# An antibody Fv against a GreA/GreB family elongation factor

The surface this Fv covers is a set of beta strands and adjoining loops on a GreA/GreB family elongation factor from Galbibacter. It is largely polar, with serines and charged side chains surrounding a few hydrophobic ones. All structures and outcomes here are computed, so better and worse refer to predictions and never to measured affinities.

Target sequence: MKMIMTYQEPIVEKREYVLLKRLISLSNFHFDARHSEEIKKLSELLKSAKVLDEEQMPQDIVRLQTTVTVSQFESSDMRFQIVLPDAVTIKEQHKSVLSSIGVACFGQVLGSEIQIISEGIVKQYSIVKVNQPNTTKSSVSLDHDND

Starting Fv: VH: EVQLVQSGAEVKKPGASVKVSCKASGYTFTDDYIYWVRQAPGQGLEWIGEIFPGDTASNFNEKFKSRATLTVDTSTSTAYLELSSLRSEDTAVYYCARGAFLRYWGQGTLVTVSS VL: DIQMTQSPSSLSASVGDRVTITCKASQNVRNLLAWFQQKPGKAPKGLIRSVSSLFSGVPSRFSGSGSGTDFTLTISSLQPEDFATYYCQQYGNDPITFGQGTKVEIK

In silico complex, binder last:
Amino acid sequence: MKMIMTYQEPIVEKREYVLLKRLISLSNFHFDARHSEEIKKLSELLKSAKVLDEEQMPQDIVRLQTTVTVSQFESSDMRFQIVLPDAVTIKEQHKSVLSSIGVACFGQVLGSEIQIISEGIVKQYSIVKVNQPNTTKSSVSLDHDND
Amino acid sequence: EVQLVQSGAEVKKPGASVKVSCKASGYTFTDDYIYWVRQAPGQGLEWIGEIFPGDTASNFNEKFKSRATLTVDTSTSTAYLELSSLRSEDTAVYYCARGAFLRYWGQGTLVTVSS
Amino acid sequence: DIQMTQSPSSLSASVGDRVTITCKASQNVRNLLAWFQQKPGKAPKGLIRSVSSLFSGVPSRFSGSGSGTDFTLTISSLQPEDFATYYCQQYGNDPITFGQGTKVEIK
Repeated sequence: MKMIMTYQEPIVEKREYVLLKRLISLSNFHFDARHSEEIKKLSELLKSAKVLDEEQMPQDIVRLQTTVTVSQFESSDMRFQIVLPDAVTIKEQHKSVLSSIGVACFGQVLGSEIQIISEGIVKQYSIVKVNQPNTTKSSVSLDHDND
Repeated sequence: EVQLVQSGAEVKKPGASVKVSCKASGYTFTDDYIYWVRQAPGQGLEWIGEIFPGDTASNFNEKFKSRATLTVDTSTSTAYLELSSLRSEDTAVYYCARGAFLRYWGQGTLVTVSS
Repeated sequence: DIQMTQSPSSLSASVGDRVTITCKASQNVRNLLAWFQQKPGKAPKGLIRSVSSLFSGVPSRFSGSGSGTDFTLTISSLQPEDFATYYCQQYGNDPITFGQGTKVEIK
């Protein structure tokens, strides 16, 4: 009988992979105990991730700068943008990639079920929207047509 | 208890515009998407678009993008669909629905377009 | 756009019957599939999300199965309140699209 159930490895873009490896290294260097569980989860995620080039990245994978909507079974949706820790603003729409929900969503595909523990309670969410940022504002160092 | 209460039926001439309201209660209005779906008489369901009241981010079915406008008024917890340049083919019941899974629906608003 | 095709378009059944409705997507929609029930003159009501997850308050006689492009809604023992039109819906790709509906009528 053919296996009808499929699972997906986390998928990470190669530049983001390198960035997050450096983030983990810097967080360990500074001894940041506040996020030790999330740093461990992110490290394990990167070890199992399928690493792709930008042009191969599916549009339905949660990345840095992705605006994610998650839905709890009976509750309201939550909509937020995944950012690096130093990019978090006062606006409640940002979640650090080192936050519990941020690390749980990162690298996952649209439709994935994720779990976090909040105040001793397991909360389960579905990723129901993945919106990638508008990239018309290109990187100057990479957009040289004369390379 | 979650409720979505829509404005009453409308009769319009071709070329006019219509604005349908959807008043939400029983939850935090800025926390969920509002979806707009229509159903022509005897037909299936057709998605028009969606708006997130918390930041007004919107997405549209390309078919309606040039004629549809989605707005919200957070002070009254009300979402609006405006559809311009009406044609007879726009005769339908227009629904609002809450959340990504479309679990909660308004009662519908019949819009009739006839000369 | 992803076309959602339901079979059959209509069926007649008796109370107690097992009813099966199929839905085919023109492209892989993974597990991003929902089912809705609509009675005449009423708004649709959500039954199932993510292929097989029932919403709260939906009777356990409803079940969903399938993956990828082929999906099934099953009513294990049809009840009088189940006579309605049923729609499948994919929400994995924009635009969101619905099946054409399957009308379940009393025999």

Binder residues carry H: or L: for the heavy or light chain, and target residues have no prefix. Numbering is sequential along each chain and follows no antibody scheme.

In the starting model, the heavy chain lies over the stretch from Thr69 to Arg79 and reaches Val128 and Lys129. The light chain meets Asp60, Phe73 and the region from Leu110 to Glu113. Each step makes one or more replacements in the baseline, meaning the best design so far.

## The heavy chain around Asp77

Upon H:G99A, the complex is predicted to form less readily. H:Gly99 in CDR-H3 only grazes Asp77, yet with alanine there the model cannot place the binder reliably. Glycine may allow a backbone shape or a close approach that a methyl group prevents, though its one faint contact does not settle this. The starting design remains the baseline.

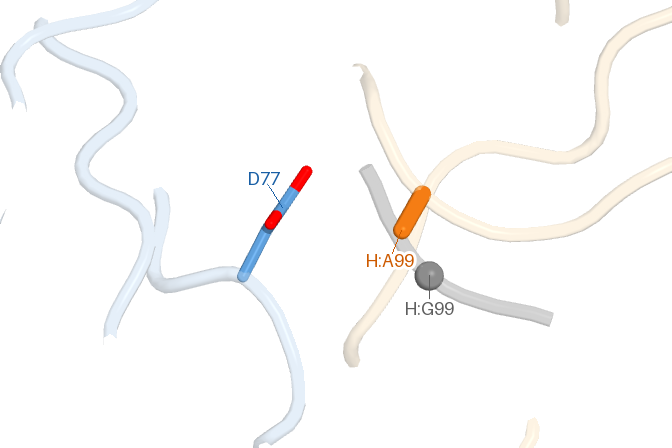
H:G99A beside Asp77, with the old side chain in gray, the new one in orange and target residues in blue. In every panel, a dashed line is a polar contact in that particular model; a bond that most other predictions lack is treated as absent in the text.

For H:Y33T, the computed binding outcome against the baseline is a loss. H:Tyr33 in CDR-H1 lies against Thr69, Arg79 and Lys129 and hydrogen bonds to Arg79. The threonine variant has no dependable pose. Threonine keeps a hydroxyl but is probably too short to span those residues as a ring does, so tyrosine stays.

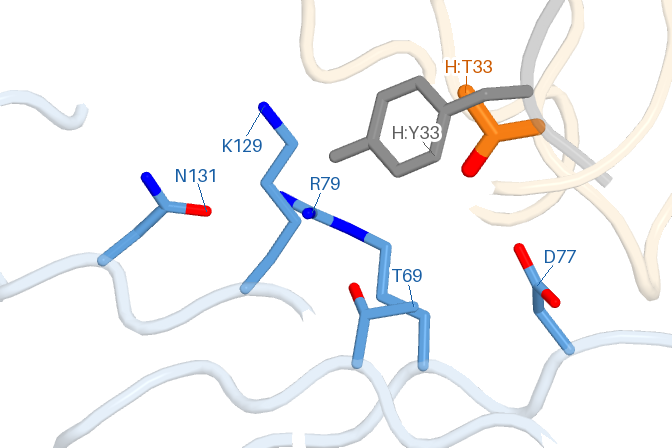
H:Y33T with Thr69, Asp77, Arg79 and Lys129.

The H:D32F variant is thought to be far better able to bind the target. H:Asp32 in CDR-H1 touches Ser76 and Asp77 and hydrogen bonds to the Asp77 backbone, but this puts two negative charges close together. Phenylalanine instead lies along Glu74, Ser75 and Ser76.

Its neighbors adjust too. H:Asp31 gains a backbone-to-backbone hydrogen bond with Asp77, and H:Tyr33 now touches Asp77 and bonds to it through its own backbone, while H:Arg98 loses its bond to Ser76. Relief of repulsion and a broader packing surface plausibly both help the loop settle. H:D32F enters the baseline.

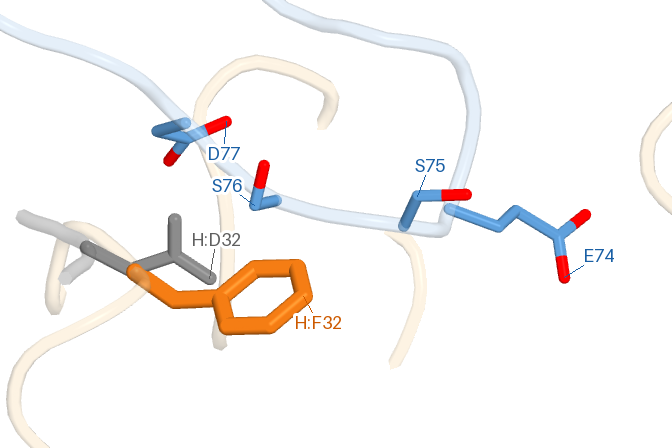
H:D32F alongside Glu74, Ser75, Ser76 and Asp77.

## Light chain contacts and the neighboring heavy loops

Carrying L:L32I and L:R49M, the Fv is predicted to bind far more weakly than the baseline. Isoleucine in CDR-L1 keeps leucine's contacts with Leu110 and Gly111. The framework residue L:Arg49 rests on Phe73, forms a salt bridge with Glu113 and hydrogen bonds to Ser126, whereas methionine makes no lasting contact. The pose shifts, and H:Phe52 comes off Arg79. Losing the arginine looks the likelier cause, but this step cannot separate the two replacements. Neither is kept.

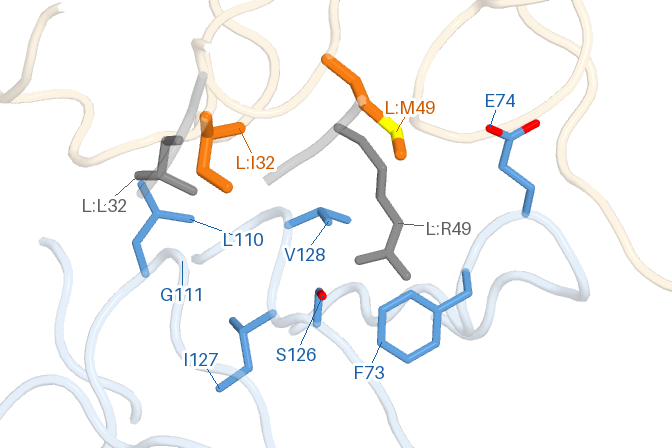
L:L32I and L:R49M with target residues including Phe73, Leu110, Gly111 and Ser126.

With H:F52G and L:R49G together, the modelled complex forms less readily. Glycine in CDR-H2 gives up the ring's packing against Asp77 and Arg79, and L:Gly49 retains only a brush with Phe73. In the shifted pose H:Glu50 pairs with Arg79, but H:Tyr33 loses its packing against Thr69 and Lys129 and its backbone bond to Asp77. Either truncation could be responsible, and both are dropped.

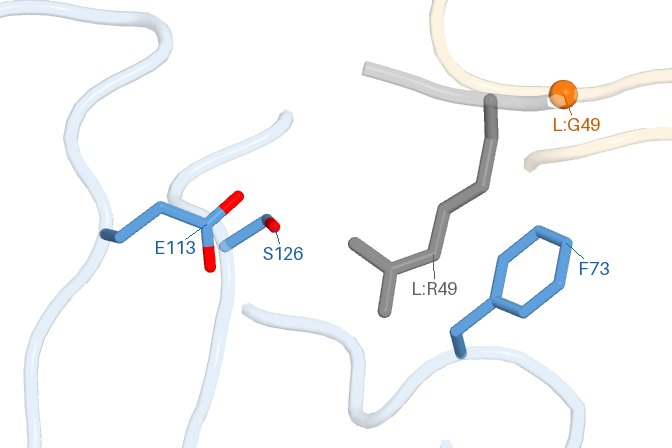
L:R49G with Phe73, Glu113 and Ser126.

The predicted outcome for L:R30L is a large loss in binding. L:Arg30 in CDR-L1 forms a salt bridge with Asp60, while leucine merely skims Asp60, Val109 and Leu110. Hydrophobic partners are nearby, but leucine apparently reaches too little of them to repay the lost charge pair. Arginine stays.

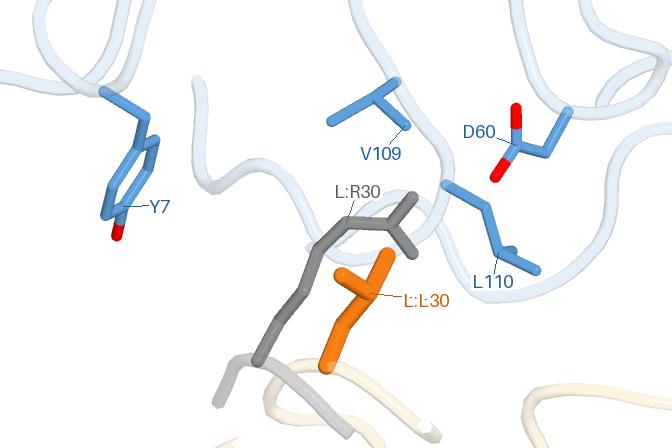
L:R30L among Tyr7, Asp60, Val109 and Leu110.

H:A100L is expected to leave the Fv much less able to bind. H:Ala100 in CDR-H3 sits against Val128 while its backbone hydrogen bonds to Asp77. With leucine, no trustworthy pose emerges. The likely reading is that there is room for a methyl group here, and that more bulk pushes the backbone away from its partner. Alanine is retained.

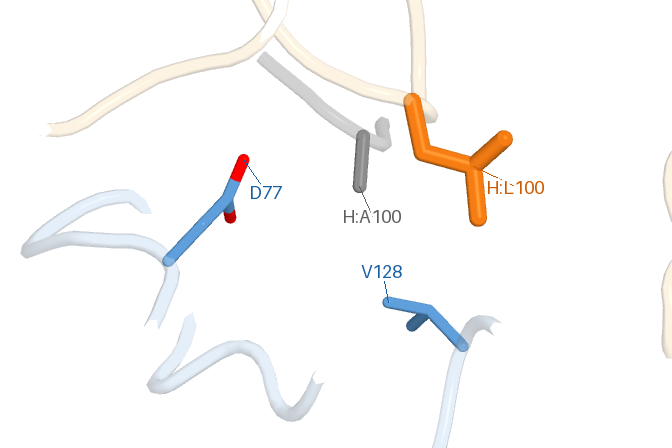
H:A100L with Asp77 and Val128.

Carrying L:L32F, the design is a far weaker binder by prediction. L:Leu32 fits against Leu110 and Gly111, and the phenylalanine variant cannot be placed with confidence. Packing against a glycine means approaching the target's backbone, which may leave little space for a rigid ring. The baseline keeps leucine.

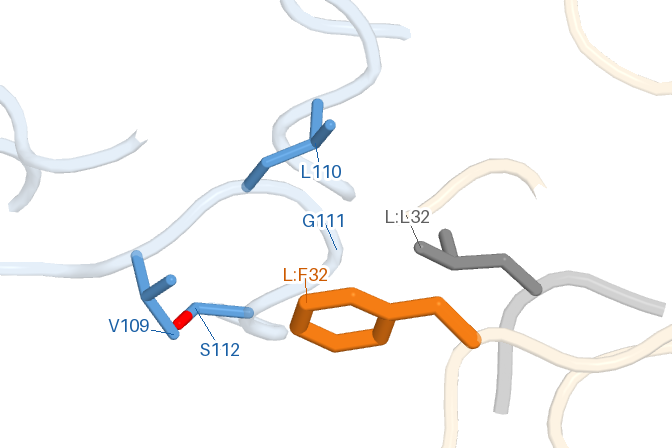
L:L32F beside Val109, Leu110, Gly111 and Ser112.

## CDR-H1 and CDR-H2 along Glu74 to Arg79

Upon H:Y33W, the complex is predicted to form about as readily as before. Tryptophan preserves the hydrogen bond to Thr69, the backbone bond to Asp77 and the packing against Asp77 and Lys129. It trades tyrosine's hydrogen bond to Arg79 for packing there, and no longer packs against Thr69. These exchanges seem to balance, and the baseline is unchanged.

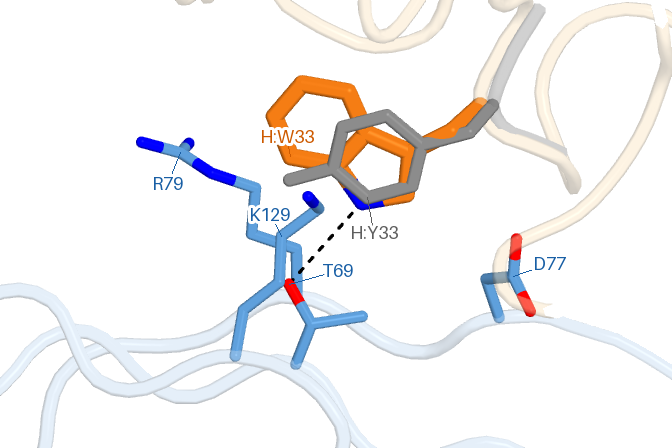
H:Y33W with Thr69, Asp77, Arg79 and Lys129.

Relative to the baseline, H:F52W comes out as a computed loss in binding. Both rings lie against Asp77 and Arg79, so the differences show up next door. H:Phe32 leaves Glu74, and H:Tyr33 loses its packing and backbone bond with Asp77 while gaining packing against Arg79. The larger indole may disturb the seating of CDR-H1, and it is not carried forward.

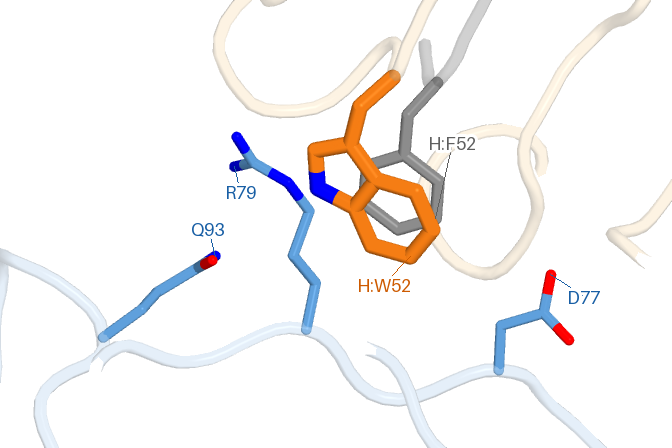
H:F52W near Asp77, Arg79 and Gln93.

The H:F32W variant is thought to be about as able to bind as the baseline. Tryptophan covers Glu74, Ser75 and Ser76 as phenylalanine does, and extends to Asp77. The added contact brings no clear benefit, suggesting that a single ring already supplies most of what this site rewards. H:Phe32 stays.

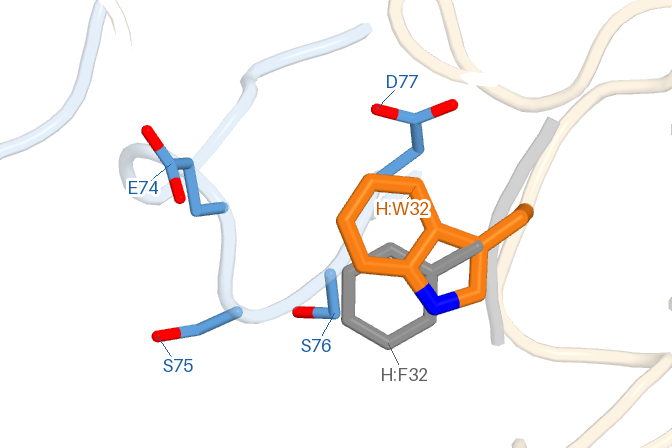
H:F32W alongside Glu74, Ser75, Ser76 and Asp77.

Carrying H:F52Y, the Fv is predicted to be a stronger binder than the baseline. Tyrosine keeps the packing against Asp77 and Arg79 and adds a hydrogen bond to the Asp77 backbone. Unlike tryptophan, it offers a polar group on a ring of the same size, which probably explains why it gains a bond without costing its neighbors any. H:F52Y joins H:D32F in the baseline.

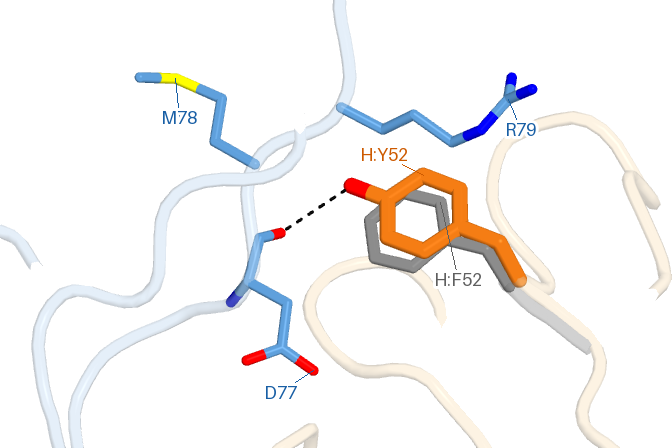
H:F52Y with Asp77, Met78 and Arg79, the old binder overlaid on the new pose.

With H:D31N and H:Y33D, the complex is expected to form far less readily. H:Asp31 bonds to Asp77 through backbone atoms, which asparagine could in principle also do. Replacing H:Tyr33 removes a ring that engages Thr69, Asp77, Arg79 and Lys129, and would put a negative charge near Asp77. That is the more suspect change, given the threonine result, but there is no reliable pose and neither replacement is tested alone. Both are discarded.

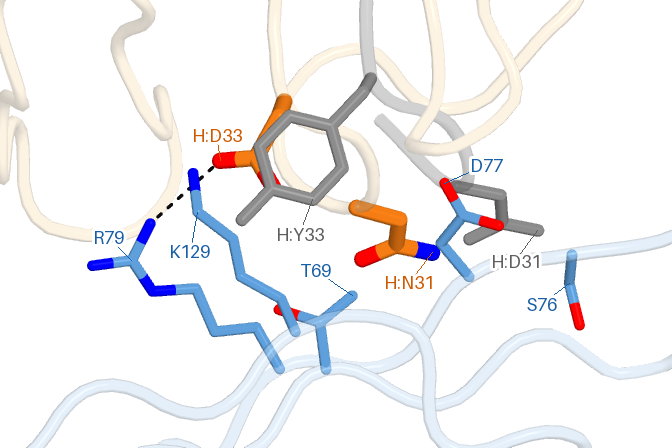
H:D31N and H:Y33D with Thr69, Ser76, Asp77, Arg79 and Lys129.

## Polar contacts at Glu113, Gln93, Lys129 and Glu74

For H:Y33W combined with L:S53K, the predicted binding outcome is a gain. Tryptophan again bonds to Thr69 and, through its backbone, to Asp77, while lying against Asp77, Arg79 and Lys129. In CDR-L2, L:Ser53 has no consistent partner, but the longer, positive lysine forms a salt bridge with Glu113.

The pose shifts: H:Phe32 reaches Asp77, H:Tyr35 bonds to Lys129, and H:Arg98 pairs with Glu74, which loses its bond to L:Ser56. Since H:Y33W alone makes little difference, the lysine is the likelier contributor. That comparison predates H:Tyr52, however, so a joint effect remains possible. Both replacements enter the baseline.

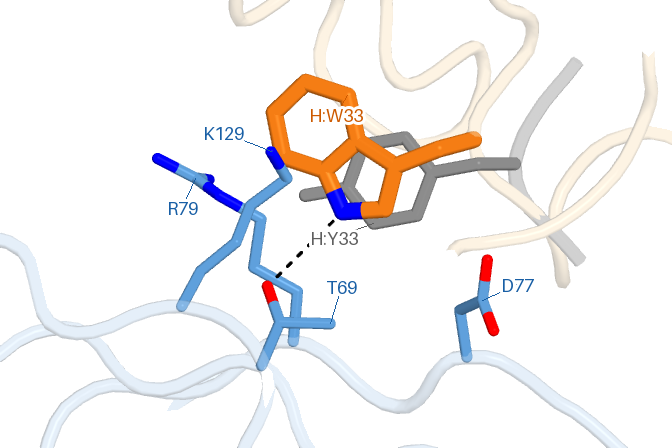
H:Y33W in the paired step, with Thr69, Asp77, Arg79 and Lys129.

H:G54K is thought to leave binding about where it is. H:Gly54 in CDR-H2 makes no stable contact, and lysine only brushes Gln93, while H:Ala57 picks up packing against Arg79. This lysine finds no acidic partner, which may be why its charge adds so little. The baseline keeps glycine.

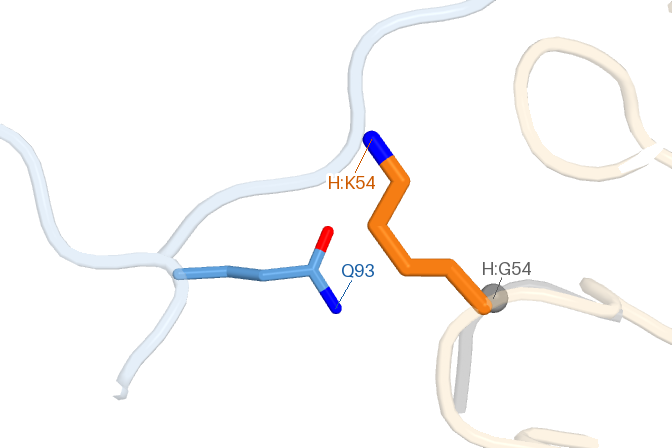
H:G54K beside Gln93.

Carrying H:Y35D, the Fv is modelled as a far weaker binder. H:Tyr35 in CDR-H1 hydrogen bonds to Lys129. Aspartate might look like a good partner for lysine, but it appears too short and holds no target contact. The H:Arg98 salt bridge to Glu74 also disappears, as does the packing of H:Phe101 against Phe73 and Ser126, and new packing at Ser76 and Glu74 does not compensate. Tyrosine may therefore also support CDR-H3, and it stays.

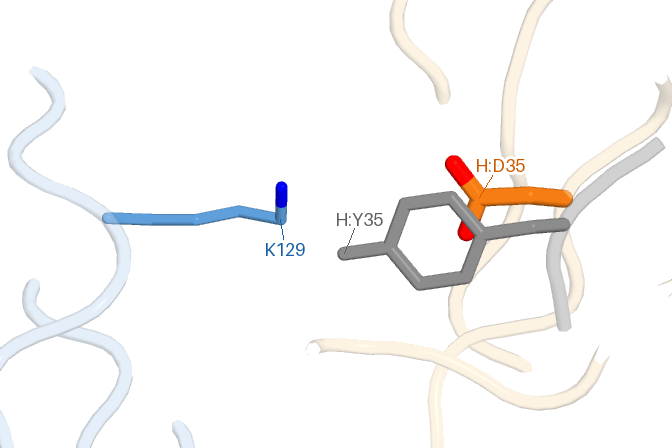
H:Y35D with Lys129.

Upon H:R103K, the complex is predicted to form about as readily as with the baseline. Lysine keeps this CDR-H3 position's salt bridge to Glu74 and also lies against that residue. Positive charge seems to matter more here than the group that carries it. With no clear gain, arginine remains.

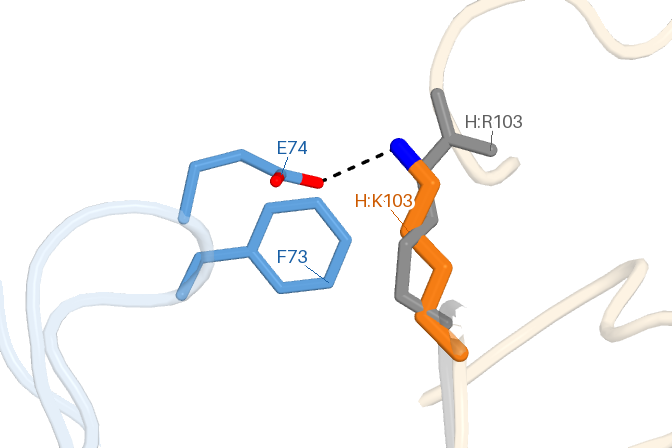
H:R103K near Phe73 and Glu74.

## The interface as a whole

The best design carries H:D32F, H:Y33W, H:F52Y and L:S53K. It is predicted to bind far better than the starting Fv, and its interface is modelled with confidence.

Final Fv: VH: EVQLVQSGAEVKKPGASVKVSCKASGYTFTDFWIYWVRQAPGQGLEWIGEIYPGDTASNFNEKFKSRATLTVDTSTSTAYLELSSLRSEDTAVYYCARGAFLRYWGQGTLVTVSS VL: DIQMTQSPSSLSASVGDRVTITCKASQNVRNLLAWFQQKPGKAPKGLIRSVSKLFSGVPSRFSGSGSGTDFTLTISSLQPEDFATYYCQQYGNDPITFGQGTKVEIK

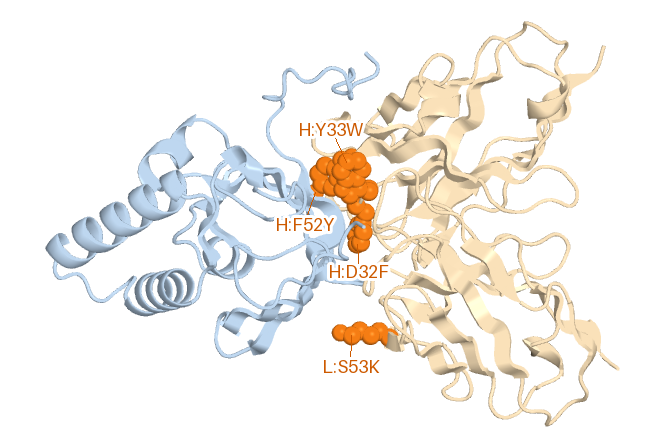
The final complex, with the target in pale blue, the binder in pale orange and side chains that differ from the start as orange spheres.

The predictions favor aromatic side chains along the target's Glu74 to Arg79 stretch, with hydrogen bonds converging on Asp77 from H:Tyr52 and the backbones of H:Asp31, H:Trp33 and H:Ala100. Phenylalanine or tryptophan suits H:32, tyrosine or tryptophan suits H:33, and tyrosine does best of those tried at H:52. H:Tyr35 supplies the reach to Lys129.

Around that center, they favor charges with a partner in range: L:Arg30 for Asp60, L:Arg49 and L:Lys53 for Glu113, and arginine or lysine at H:103 for Glu74. The evidence at Glu113 is less direct, because it comes only from paired replacements.

The changes to avoid, by these predictions, are acidic side chains facing Asp77, short residues in place of the interface rings, and hydrophobic replacements that break salt bridges. Extra bulk is also disfavored at H:Gly99, H:Ala100 and L:Leu32, as is tryptophan at H:52.